# Mutating a minibinder against a Corynebacterium ABC transporter ATPase

The target is the ATPase component of an ABC-type antimicrobial peptide transport system from Corynebacterium.

Target sequence: MTGGIKLVGAGKFVGEKKRRRNLWQGVDLTVEPGEVVALTGPSGCGKSTLLNCVGLLERLDAGRLTLLGEDVTDLPEGKRLKLRRKQIGYLFQDFALIDNESVFNNVALALPKGTKGRHGRVREVLDAVGVGELITDTVVQLSGGERQRVAIARLLARQPGIVLADEPTASLDRNNSAVVFEHLHALARGGSAVLVVSHDPWAMNQCDRIEELMNK

Starting binder sequence: MDEEELRDLLLEAAEEFFDDHPREYVFELIRDGPRYTIRAYDAEDGELVRERSFRFTARSFEQMRRRYPDLSDEELLRYLVEHILFHLLMFDDD

In silico complex, binder last:
Amino acid sequence: MTGGIKLVGAGKFVGEKKRRRNLWQGVDLTVEPGEVVALTGPSGCGKSTLLNCVGLLERLDAGRLTLLGEDVTDLPEGKRLKLRRKQIGYLFQDFALIDNESVFNNVALALPKGTKGRHGRVREVLDAVGVGELITDTVVQLSGGERQRVAIARLLARQPGIVLADEPTASLDRNNSAVVFEHLHALARGGSAVLVVSHDPWAMNQCDRIEELMNK
Amino acid sequence: MDEEELRDLLLEAAEEFFDDHPREYVFELIRDGPRYTIRAYDAEDGELVRERSFRFTARSFEQMRRRYPDLSDEELLRYLVEHILFHLLMFDDD
């Protein structure tokens, strides 16, 4: 059985050697395949940093991280890169699209290496989020809702085992926010473990359960 | 703002980002006309690990200014560099 996300005794420090203090410590968190879990906590308590550690963009200072049944705490960077590209999908508040590139180019990046019929595959995921006709448009021209749907299409194109969403609905109206959560739940039903950072009570209520991160 | 000035600001923003992020990489920014390429080399053995290209021109930058009117030129360049480096770390090479 392949696990999702598991943190055991996780810790992260901030500051210089002499003035080191814990951003958080002793953090235990499990997100199973098929779950959408909200992570909440006070502003500035390090929720995005925790997400980045799980996403292999930063390293833990203490404890262990297991992704998809593998202890990845001390993986070398080359292997971390391969795992990010293959199994980790990120959805940011600002969607992290390249504004001056086409919708096609932004989504095609996420396709598995060796994917045949790339244009057709990109069109398929864009159609699934209702923006297939935008495939040749430049991202800078899009509305916030359209950009959100392109970012979701990129996530769907990746088909990741781990989905990390950082305030994914913060700039969206309720109808577009509901669409984001529909797709997050669809990814979870497909076997993904989904972790969502949010302060919005409505967004947290769309998740299967809520975990709290406390700054110590 | 001319193309050379934009290039200099792009390089400055990239250097700042490099200082804040990967200890395992050495980064290089290469310009070939309107195309910029960021390369990541393994810090230990010097092997090229990743590269990602993007187009950047004065016209491109003006479109970004119109989209984000409350951001300074420096903030816009940092925004661009952060997103390109994110793509470098999260996606396959172009």

Every structure and effect described here is a computer prediction, not a measurement.

1. Here L80Y+I84M+F86I is examined. Predicted binding is greatly enhanced, making this the best design so far. Binder L80 and I84 had no steady target contact. Now Y80 and M84 both rest against target I98, and Y80 also hydrogen bonds to target N100. The smaller I86 keeps target F92 and A96 but gives up target Y90. Covering the hydrophobic I98 plausibly helps, though the three mutations share the credit.

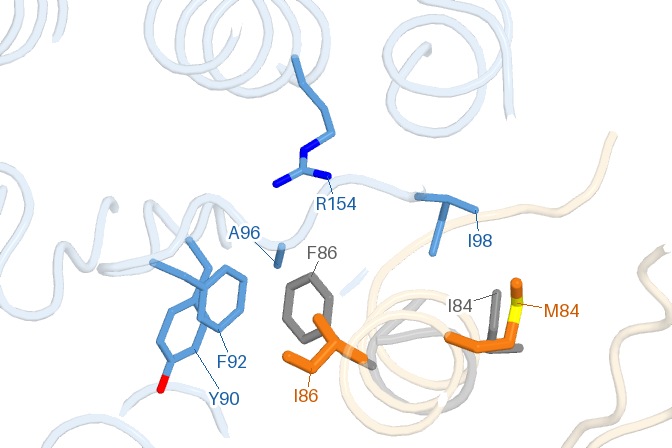
F86I and I84M near target F92, A96 and I98, with old side chains gray, new ones orange and target residues blue. In every panel, a dashed line is a polar contact in that particular model; the description keeps to bonds found in a majority of the models.

2. For the R50N+Y68P+F91Y mutant, the interface is predicted to bind about as well, and the best design so far stays. N50 removes a like-charge pairing with target R85, while P68 forfeits hydrogen bonds to target D99 and R147. Y91 retains the phenylalanine's contacts with target L109, A110, R154 and R158 and adds hydrogen bonds to R154 and R85. Gains and losses may cancel.

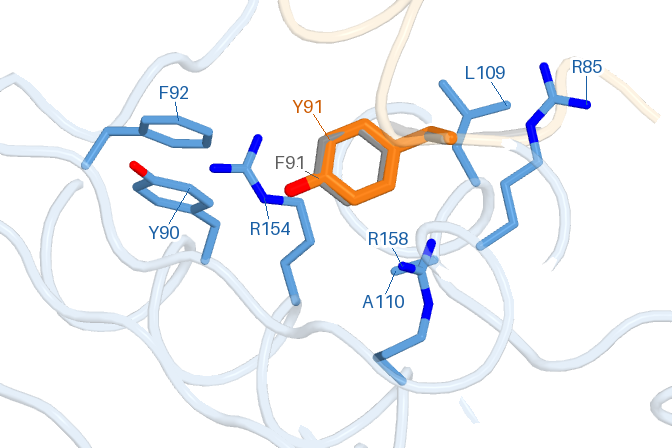
F91Y among target L109, A110, R154 and R158.

3. The binder with E24I+R67E+D92S is a far weaker predicted hit than the best design so far. It cannot be placed reliably on the target, so only the old contacts are informative. Binder E24 hydrogen bonded to the backbone of target R59, R67 to that of target L142, and D92 formed a salt bridge with target R85. Disturbing three polar contacts together may be too much.

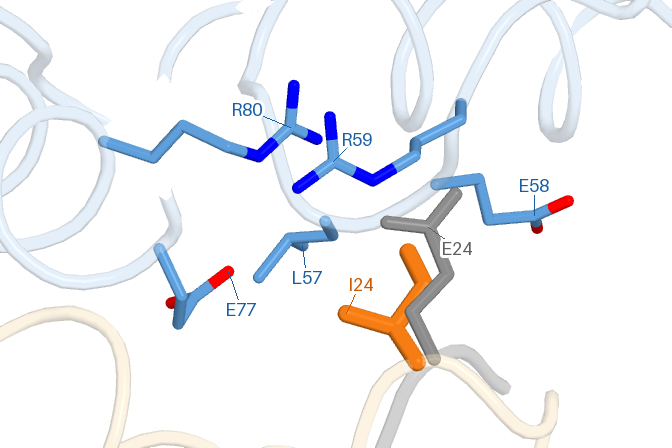
E24I beside target E58, R59 and E77.

4. Next comes F56L+Y80H+I86L, which sharply diminishes predicted binding. Binder F56 only grazed target N100, so L56 has little contact to lose. H80, however, gives up the tyrosine's hold on target I98 and N100, and L86 keeps target F92 but not A96. Histidine's shorter reach is one plausible cause.

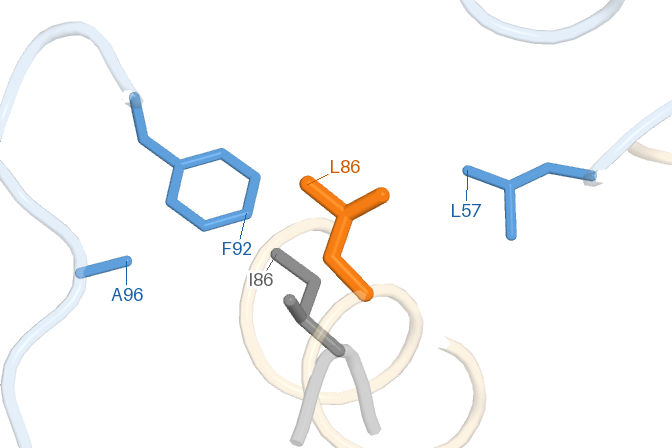
I86L near target F92 and A96.

5. With R55E+R67Q+Y79M, the modelled interface binds worse. Binder position 55 hydrogen bonds to target N100 through its backbone, so E55 keeps that link. Q67 still meets target V140 and L142, without placing a positive charge beside target R147. M79 only brushes target D94, where the tyrosine ring sat firmly, and binder M84 slips off target I98. These losses may outweigh any relief from charge repulsion.

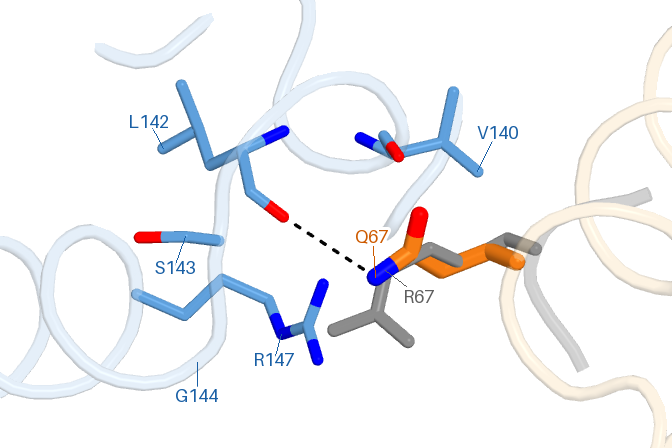
R67Q near target V140, L142 and R147.

6. The binder carrying E24N+H83Y+F91M is predicted to be a much weaker hit, and no dependable complex emerges. Besides changing E24, it replaces binder H83, which hydrogen bonded to target D94 and the backbone of target L97. Tyrosine is longer and may not fit that arrangement. Methionine at 91 also lacks the flat ring that lay against target R154 and R158. The individual effects cannot be separated.

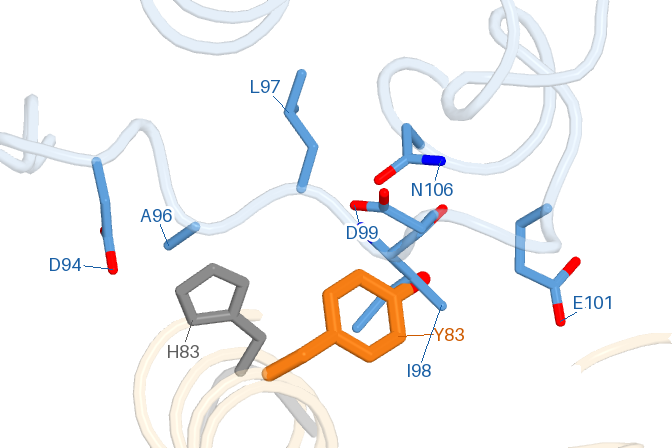
H83Y, overlaid on the earlier design's pose, near target D94, A96 and L97.

7. Here R52I+F91W is examined. Predicted binding falls steeply, and the binder's placement becomes uncertain. Binder R52 leaned on target L109, while F91 sat among target L109, A110, R154 and R158. Tryptophan may be too bulky for a site that accommodates phenylalanine and tyrosine, although losing R52 could also be responsible.

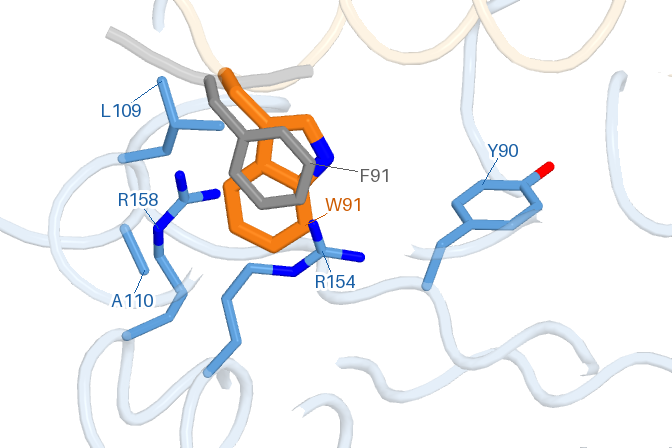
F91W among target L109, A110, R154 and R158.

8. For R67Q+D94K, the interface is expected to bind far worse. Q67 keeps its hydrogen bond to the backbone of target L142 but this time loses target V140. Binder D94 had only a faint contact with target R118, and K94 has no steady partner. Farther away, binder Y80 and M84 both lose target I98. That shift may account for the drop, but the local contacts do not explain why it happens.

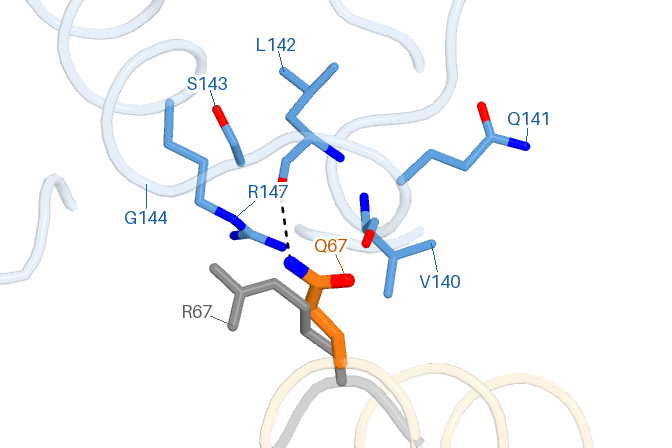
R67Q beside target V140, L142 and R147.

9. The binder with Y80D+I86M is a far weaker computed hit than the best design so far. M86 touches target F92 and A96 just as isoleucine did, whereas D80 loses target I98 and N100. Binder M84 also leaves I98, and binder M64 and Y68 no longer lie against target D99. Suspicion falls on the short, charged aspartate, a poor cover for a hydrophobic residue.

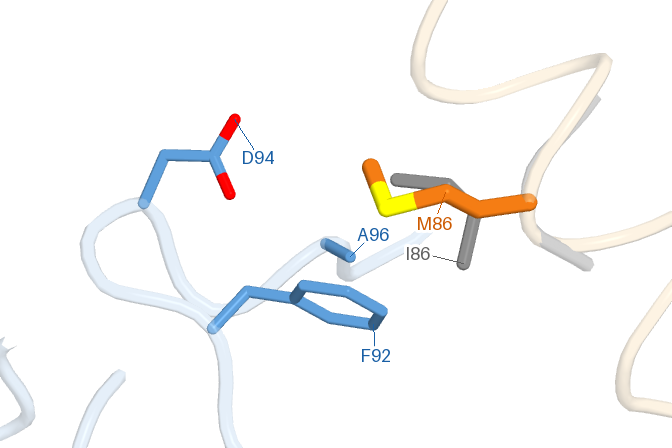
I86M near target F92, D94 and A96.

10. Now L89A+F91I is examined. Predicted binding is greatly diminished, with no trustworthy arrangement of the two proteins. Binder L89 rested on target L57, which alanine is probably too short to reach. The branched I91 is likewise a doubtful substitute for a ring against target R154 and R158. Both mutations remove hydrophobic bulk, and either could matter.

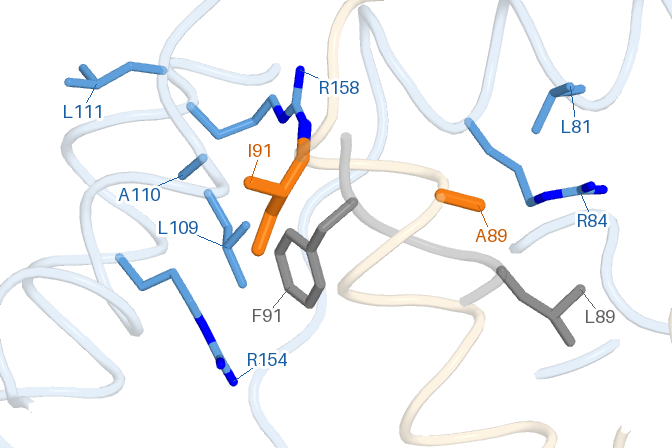
F91I and L89A near target R84, L109, R154 and R158.

11. For the S60D+E82H mutant, the interface is predicted to bind better, and it becomes the best design so far. Binder S60 merely touched target N100, while D60 also hydrogen bonds to it. H82 has no steady contact, but it removes a negative charge near target D94. The salt bridge to target R85 passes from binder D92 to D93. The new hydrogen bond and the reduced repulsion could both contribute.

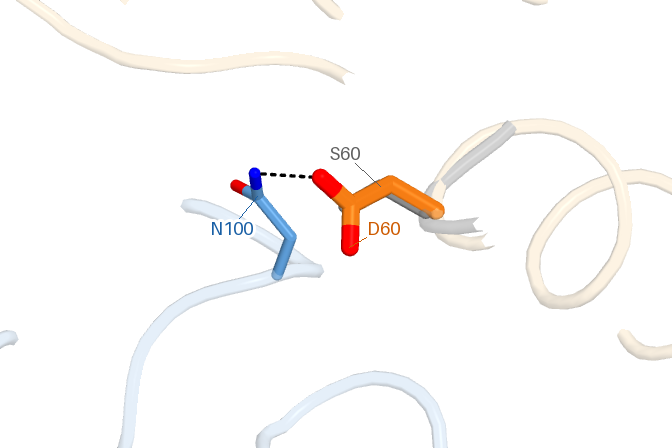
S60D beside target N100.

12. The binder with Y68E+F91Y is a weaker predicted hit than the new best design so far. Y91 again hydrogen bonds to target R154, and it touches target L109. E68 loses the tyrosine's hydrogen bonds to target D99 and R147. Mutant 2 lost these too without an overall cost, so the trouble may be a negative charge near D99, though the accompanying mutations differ.

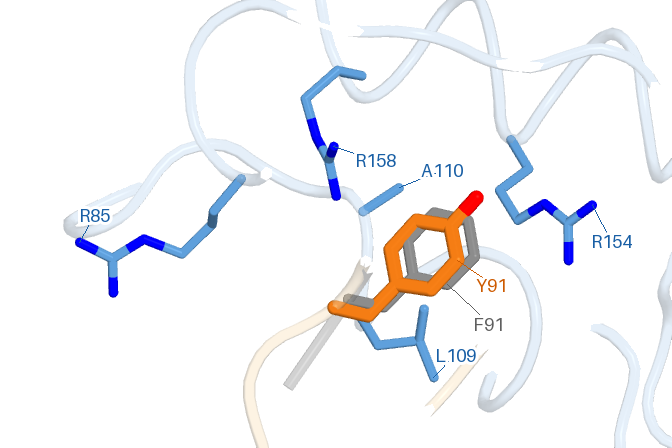
F91Y near target R85, L109, R154 and R158.

13. Here L48Y+D92E is examined. Predicted binding is essentially unaffected, so neither mutation is kept. Binder position 48 has no steady target contact with either side chain. The longer E92 forms a salt bridge with target R85, which D92 only skimmed, but binder R50 now brings its positive charge near R85 too. An extra salt bridge evidently need not improve the prediction.

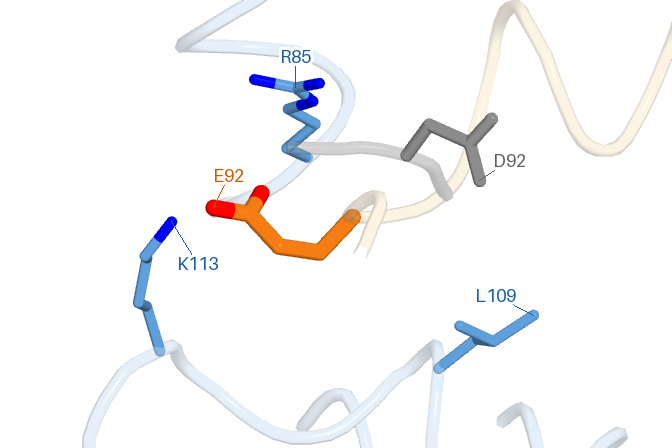
D92E near target R85, L109 and K113.

14. With E24L+Y80K+H87R, the modelled interface binds far worse, and the binder finds no reliable position. L24 cannot make the glutamate's hydrogen bond to the backbone of target R59, and K80 removes the ring that covered target I98. Binder H87 hydrogen bonded to target R154 and the backbone of target A96. Arginine there would put a long, positive side chain beside R154, probably an awkward fit.

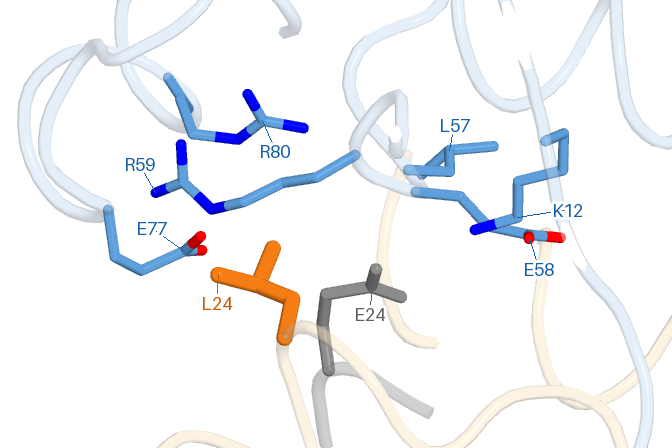
E24L beside target E58, R59 and E77.

15. The binder with E24N+V49L+R55A is a comparable predicted hit, and the best design so far is retained. N24 trades target E58 and R59 for a hydrogen bond to target E77. L49 touches target E77 and L81 more lightly than valine did, and A55 preserves the backbone hydrogen bond to target N100. Since E24N is tolerated here, H83Y or F91M is the likelier cause of the drop in mutant 6.

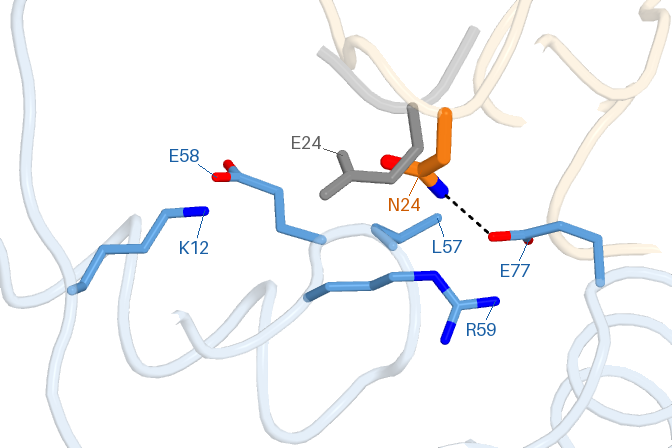
E24N near target E58, R59 and E77.

The best design overall is mutant 11, which carries L80Y+I84M+F86I+S60D+E82H. It has a confidently modelled interface and is predicted to bind far better than the starting binder.

Final binder sequence: MDEEELRDLLLEAAEEFFDDHPREYVFELIRDGPRYTIRAYDAEDGELVRERSFRFTARDFEQMRRRYPDLSDEELLRYYVHHMLIHLLMFDDD

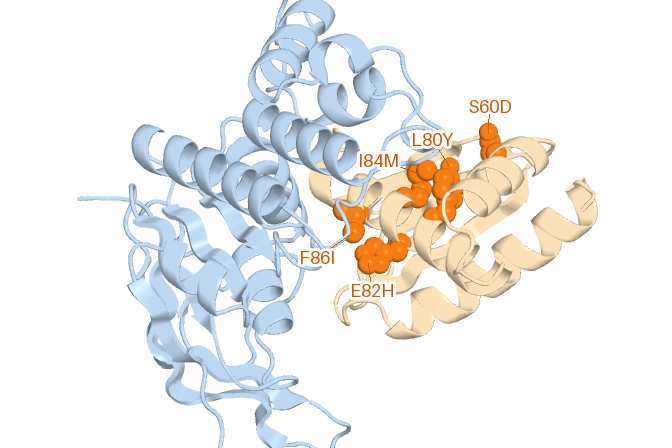
The whole final complex, with the target pale blue, the binder pale orange and side chains that differ from the start as orange spheres.

The predictions favor a binder whose third helix covers the target's hydrophobic residues and hydrogen bonds to their polar neighbors. Binder Y80 and M84 cover target I98, while Y80 and D60 bond to target N100. Every mutant replacing Y80 fares far worse. Along the same helix, the favored design has histidines at 83 and 87 for target D94, A96 and R154, a medium hydrophobic residue at 86 for target F92, and L89 and M90 against target L57. Position 91 appears to need a phenylalanine-sized ring beside target R154 and R158.

Around that core, the predictions favor keeping binder R67 and Y79, a polar residue at 24 and an acidic tail near target R85. They argue against acids at binder positions 68, 80 and 82, arginine at 87, and tryptophan or non-aromatic side chains at 91. Because every mutant combines mutations, each of these preferences remains an inference.